# Fitting a nanobody to a bacterial DUF2218 protein

A tryptophan sits in a loop near the C-terminus of this target, a bacterial DUF2218 domain-containing protein. It offers a binder both a broad aromatic ring and a stretch of backbone for hydrogen bonding. Beside it runs a helix dotted with glutamates, histidines and arginines.

Target sequence: MTTVRADVRTDTPARWAKQLASHLGRKLTQEETPSGPQVVMDGEHGSARCLMDTTRPDVLRLEVEGSSPEVAERLTHVVGSHLERFGQKAGLVVEWHTP

The starting binder, a 126-residue nanobody: QVQLVETGGGLVQPGGSLRLSCTASGFTVENSSMNWVRQAPGKGLEWLSGITIIGGRIYYADSVKGRFTISRDNAKNTLYLQMNSLQPDDTAVYFCAKIGGYFDGGGYIIEGTGYWGQGTQVTVSS

Residues are numbered sequentially along each chain, not by an antibody scheme. Every structure and every effect on binding described here was computed rather than measured.

In the starting model, the binder's CDR1 lay along the target loop around W96. CDR2 covered the beginning of the helix near target E73, and CDR3 followed the helix toward target E84. In each round, a script made one or two replacements in the template, meaning the best design so far.

## Round 1: G26A and I54E

With G26A and I54E present, the binder's hold on the target was predicted to loosen sharply. Binder G26, in CDR1, had only grazed target V93. Binder I54, in CDR2, had nestled among target T2, V4, P69, A72 and E73, with its backbone hydrogen-bonded to E73.

The variant could not be placed reliably on the target. A negative charge in a largely nonpolar pocket, next to a glutamate, is a plausible cause, although G26A may have contributed. The starting design remained the template.

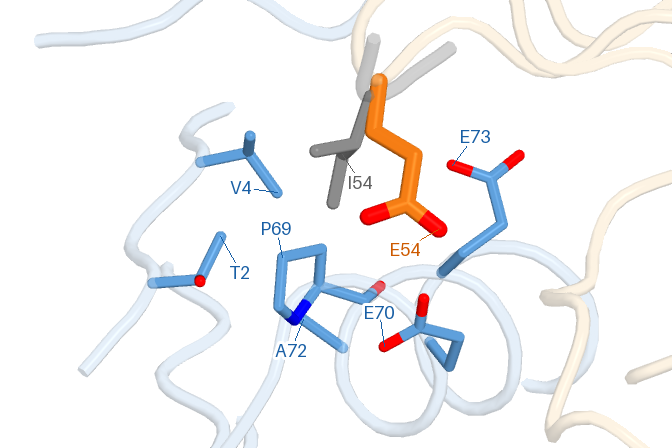
I54E laid onto the earlier design's pose, with the old side chain in gray, the new one in orange, and target T2, V4, P69, E70, A72 and E73 in blue. These views use one predicted model apiece and draw its polar contacts as dashes; the text counts only contacts that most of the models share.

## Round 2: I53V and T113M

Introducing I53V and T113M raised predicted binding. In CDR2, the smaller V53 kept the isoleucine's backbone hydrogen bond to target E73 and its contact with target W96. In CDR3, T113 had rested against target R85, whereas the longer, flexible methionine lay against target S81. Binder N31 also gained a contact with target E95.

Either replacement could have produced the gain, and both entered the template.

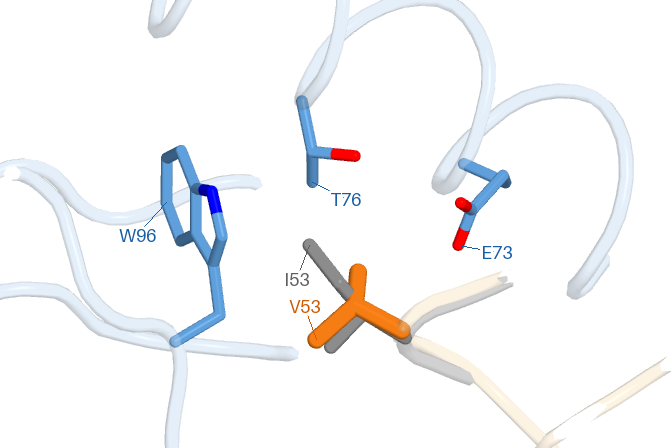
I53V beside target E73, T76 and W96.

## Round 3: K98S and Y115M

For K98S with Y115M, the predicted outcome was a large loss of affinity. Both CDR3 residues had gripped the far end of the helix and the loop beyond it. Binder K98 had formed a salt bridge with target E84 and a hydrogen bond to the backbone of V94. Binder Y115 had leaned on target E84 and Q88 while bonding to the backbone of L92.

Serine lacks lysine's reach and charge, and methionine lacks tyrosine's ring and hydroxyl, which may explain why no dependable bound arrangement emerged. Neither replacement was kept.

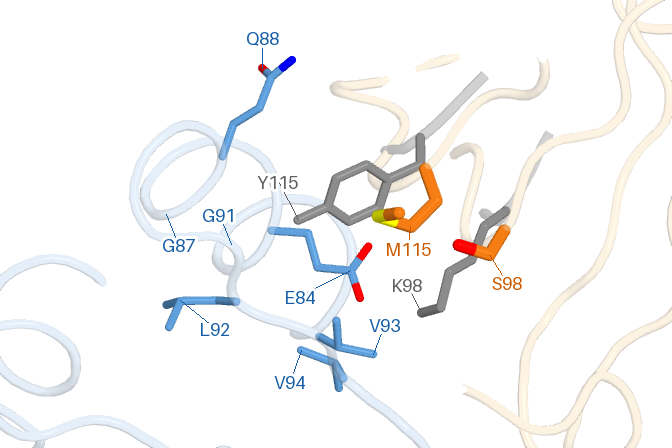
K98S and Y115M near target E84, Q88, L92 and V94.

## Round 4: D104S

With D104S included, the binder was expected to underperform the template. Binder D104, in CDR3, had just brushed target R74, and serine made no lasting contact. The aspartate may have supplied a longer-range attraction to the positive arginine, but the contacts alone explain little. D104 stayed.

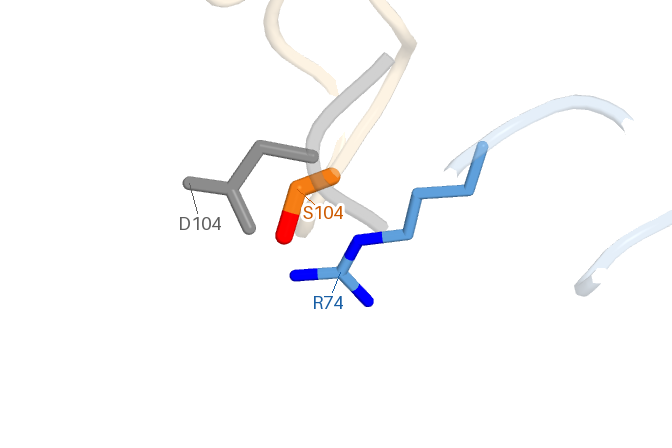
D104S and target R74.

## Round 5: S33A

Provided S33A was present, the binder's modelled hold tightened. Binder S33, in CDR1, had both touched target H77 and hydrogen-bonded to it. Alanine kept the contact and gave up the bond.

A hydroxyl must shed water to enter an interface, and perhaps this hydrogen bond did not repay that cost. S33A was carried forward.

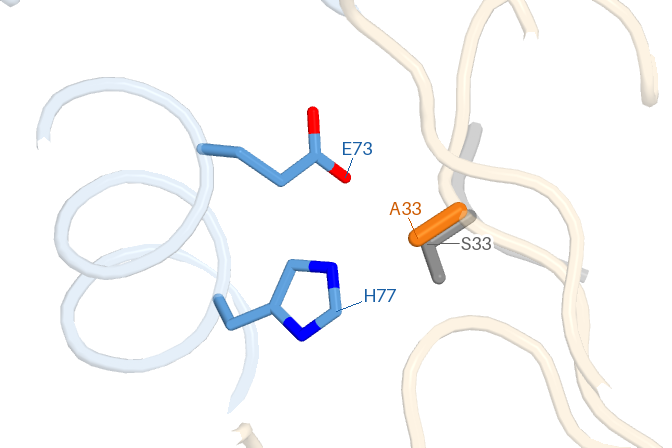
S33A next to target E73 and H77.

## Round 6: Y102N and Y115N

Introducing Y102N and Y115N lowered computed binding. In CDR3, Y102 had lain against target H77 and V78, while N102 found no consistent partner. Binder N115 only skimmed target E84, losing the tyrosine's contact with Q88 and its bond to the L92 backbone.

Asparagine is probably too short to stand in for these rings, though the cost of each replacement could not be separated. The template kept both tyrosines.

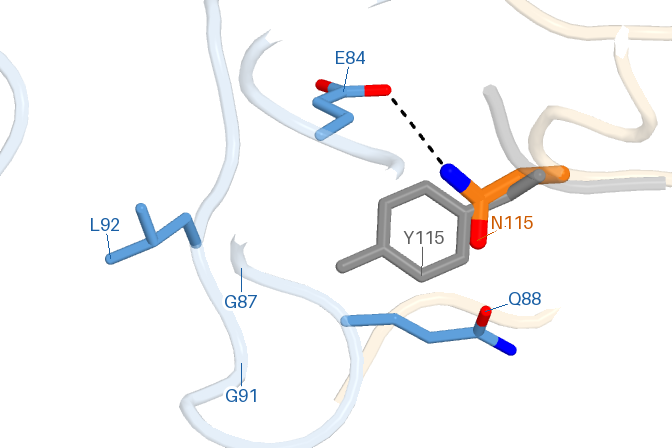
Y115N with target E84, Q88 and L92.

## Round 7: E30S and E111D

For E30S with E111D, the prediction was a large gain of affinity. Binder position 30, in CDR1, had no stable target contact before or after. In CDR3, E111 had scarcely reached target S81, but the shorter D111 formed a hydrogen bond to target H77.

The surroundings shifted too. Binder M113 gained packing against target S81 and H82, while binder N31, A33 and K98 lost packing against target H97, H77 and E84, respectively. The K98 salt bridge survived.

Aspartate may have positioned its carboxylate better, and removing binder E30 may have eased repulsion from a glutamate-rich site. Neither was tested alone, and both joined the template.

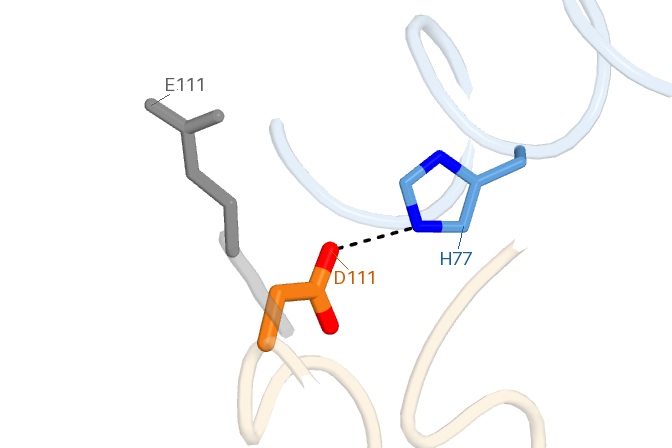
E111D and target H77.

## Round 8: V53L

As long as it carried V53L, the binder was predicted to trail the template. The leucine preserved the backbone bond to target E73 and the contact with W96, and it also reached target T76.

The added contact evidently did not help. Leucine's extra bulk or different branching may have fitted this part of CDR2 less comfortably, and valine was retained.

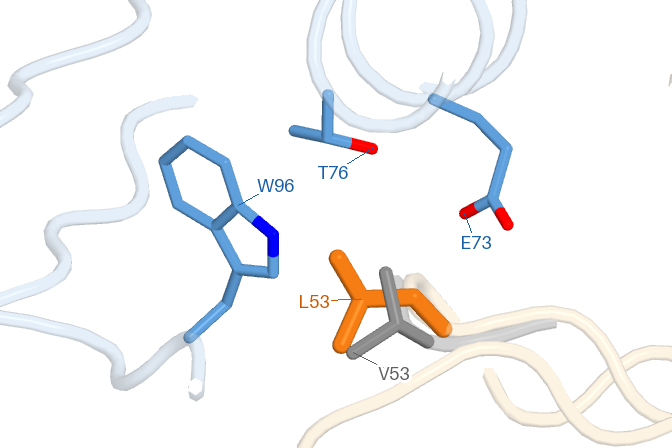
V53L among target E73, T76 and W96.

## Round 9: N31V

With N31V in place, the binder's predicted grip weakened greatly. Binder N31, in CDR1, had rested on target E95 and hydrogen-bonded to it, while its backbone paired with that of target W96. Valine kept the backbone pairing and touched target E95 and H97, but the bond to E95 disappeared.

Binder V2, F27 and I99 also lost their contacts with target V93, E95 and H77, respectively, although binder G100 gained a backbone bond to H77. The asparagine's amide probably helped align CDR1 along the target loop, so its loss was felt more widely. N31 stayed.

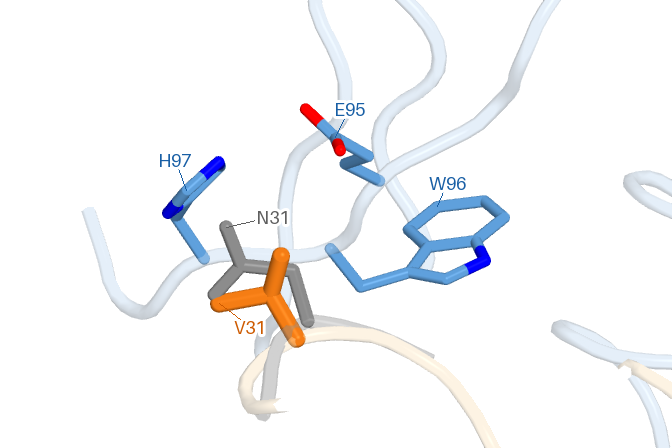
N31V alongside target E95, W96 and H97.

## Round 10: R57K and M113I

Introducing R57K and M113I reduced predicted binding. Binder R57, in CDR2, had formed a salt bridge with target E70 in the starting model, but by now it only grazed P69 and E70. Lysine restored that bridge. Binder I113 kept the methionine's contacts with target S81 and R85 but missed H82.

Target H77 changed partners as well, losing binder I99 and the D111 hydrogen bond while gaining binder A33 and a backbone bond from G101. These shifts may have outweighed the salt bridge. Both replacements were dropped.

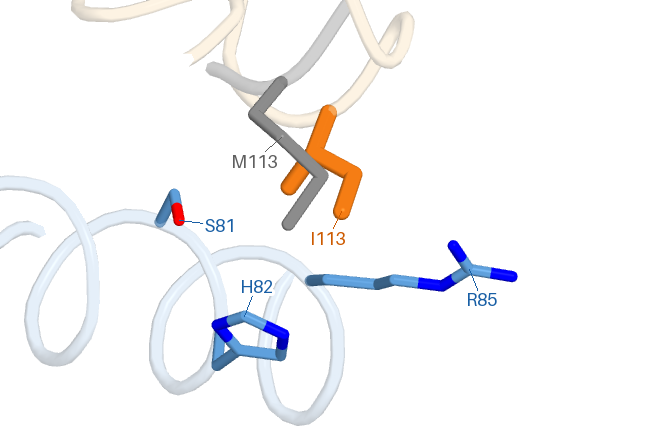
M113I against target S81, H82 and R85.

## Round 11: R57D

For R57D, the computed outcome was essentially no change in affinity. The arginine's glancing contacts with target P69 and E70 gave way to an aspartate with no steady partner. That even a charge reversal mattered so little suggests this position was peripheral. The template kept R57.

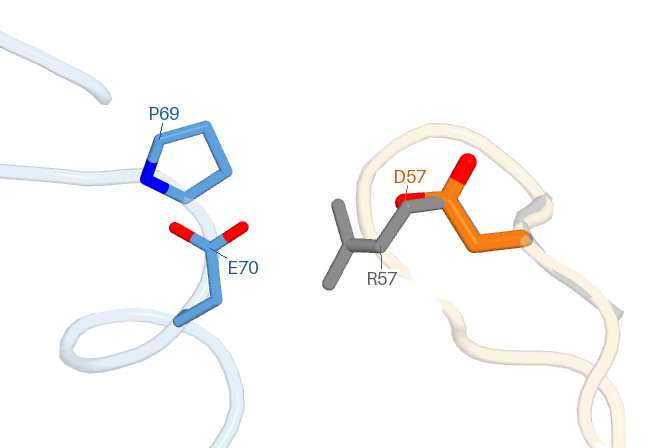
R57D near target P69 and E70.

## Round 12: K98T and G101H

With K98T and G101H included, the binder was expected to fall far behind the template. In CDR3, K98 had still been bonded to target E84 and the V94 backbone, while G101 had lightly touched target H77. The variant had no trustworthy placement on the target.

As in round 3, a short, neutral residue had displaced the lysine, which points to the lost salt bridge. However, a bulky histidine in place of glycine could also have disturbed the loop. Neither was adopted.

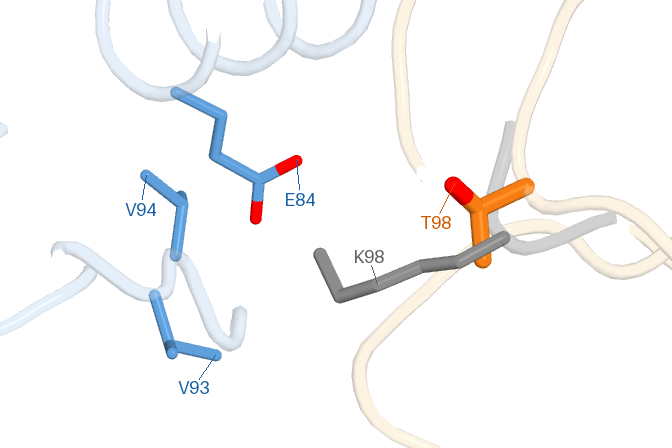
K98T laid onto the earlier design's pose, with target E84, V93 and V94.

## Round 13: G101S and M113L

When G101S and M113L were present, the modelled hold loosened. Binder S101 gained a backbone hydrogen bond to target H77. Binder L113, like the isoleucine before it, touched target S81 and R85 but not H82.

CDR3 may have needed glycine's flexibility, or a branched side chain may have sat awkwardly against the helix. The paired replacements left that open, and the template was unchanged.

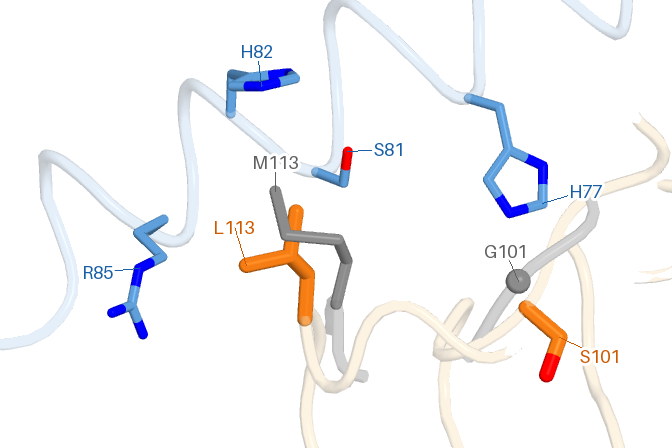
G101S and M113L with target H77, S81, H82 and R85.

## Round 14: T52Y and Y115V

Introducing T52Y and Y115V cut predicted binding steeply. In CDR2, Y52 lay against target E73 as the threonine had. Binder V115 lost the tyrosine's contact with target E84 and its bond to the L92 backbone. Elsewhere, binder R57 settled against target P69, and binder D111 lost its bond to target H77.

Losing Y115 is a likely contributor, but the much larger residue at position 52 may also have shifted the binder. Both replacements were discarded.

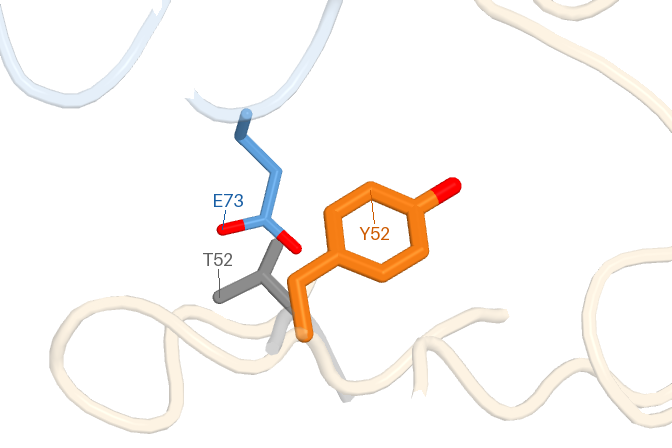
T52Y beside target E73.

## Round 15: I54Y

For I54Y, the predicted result was a severe loss of affinity. Binder I54 had filled the pocket lined by target T2, V4, P69, A72 and E73, and with tyrosine there, no convincing complex formed in the model.

This time position 54 changed alone. Together with round 1, the result suggests a pocket suited to a compact nonpolar side chain. I54 remained.

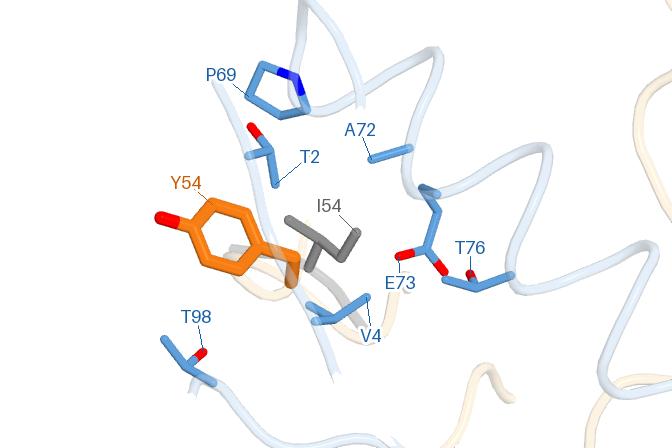
I54Y laid onto the earlier design's pose, among target T2, V4, P69, A72, E73 and T76.

## Round 16: M113S

With M113S included, the binder was predicted to track the template closely. Binder M113 had stretched across target S81, H82 and R85, whereas serine only brushed H77 and S81. Binder I99 also lost its contact with target H77.

The methionine's packing therefore seemed dispensable, and losing target H82 is unlikely by itself to explain rounds 10 and 13. The template kept M113.

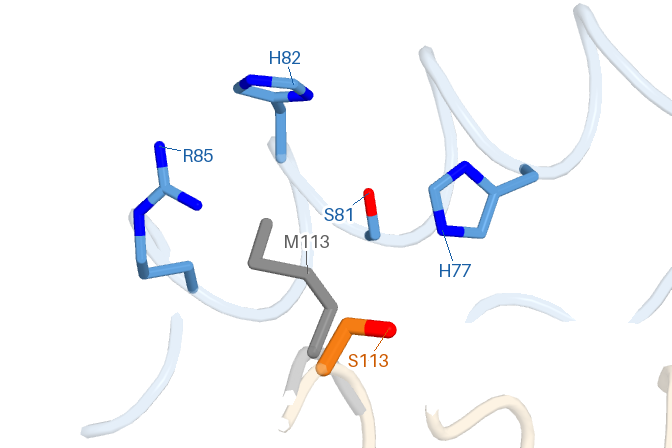
M113S near target H77, S81, H82 and R85.

## The resulting design

The best design was the template established in round 7, carrying E30S, S33A, I53V, E111D and T113M. It was predicted to bind far better than the start, with a confidently modelled interface.

Final sequence: QVQLVETGGGLVQPGGSLRLSCTASGFTVSNSAMNWVRQAPGKGLEWLSGITVIGGRIYYADSVKGRFTISRDNAKNTLYLQMNSLQPDDTAVYFCAKIGGYFDGGGYIIDGMGYWGQGTQVTVSS

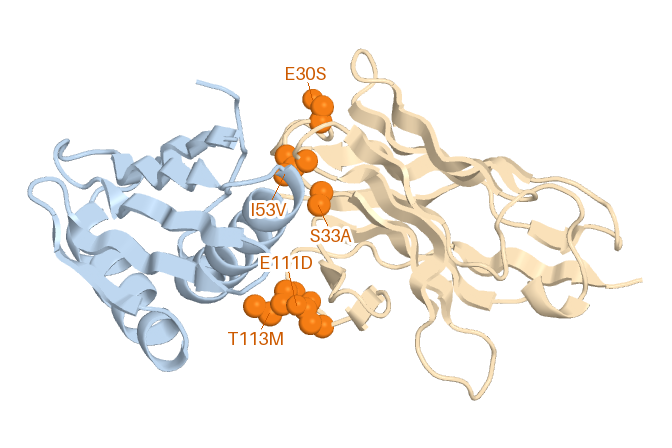
The whole final complex, with the target in pale blue, the binder in pale orange, and side chains that differ from the start as orange spheres.

## What this target wants from a binder

At the beginning of the target helix, the predictions favor compact nonpolar side chains: binder I54 in the pocket around target V4, P69 and A72, and binder V53 against target W96. Along the target loop, they favor asparagine at binder position 31, bonding to target E95 while its backbone pairs with W96.

In CDR3, the favored arrangement has a long, positive K98 reaching target E84, an aromatic Y115 spanning target E84 and the L92 backbone, and Y102 and a short, acidic D111 meeting target H77. The evidence for these positions, and for serine at binder position 30, came only from paired replacements. Single replacements favored alanine over serine at binder position 33 and aspartate over serine at 104. Binder position 57 tolerated aspartate, and 113 tolerated serine.

The predictions argue against a large ring, and probably a charge, at binder position 54, leucine at 53, valine at 31, and giving up K98 or Y115. They also caution against judging a replacement by one new contact, since several designs that gained a hydrogen bond or salt bridge were predicted to bind less well.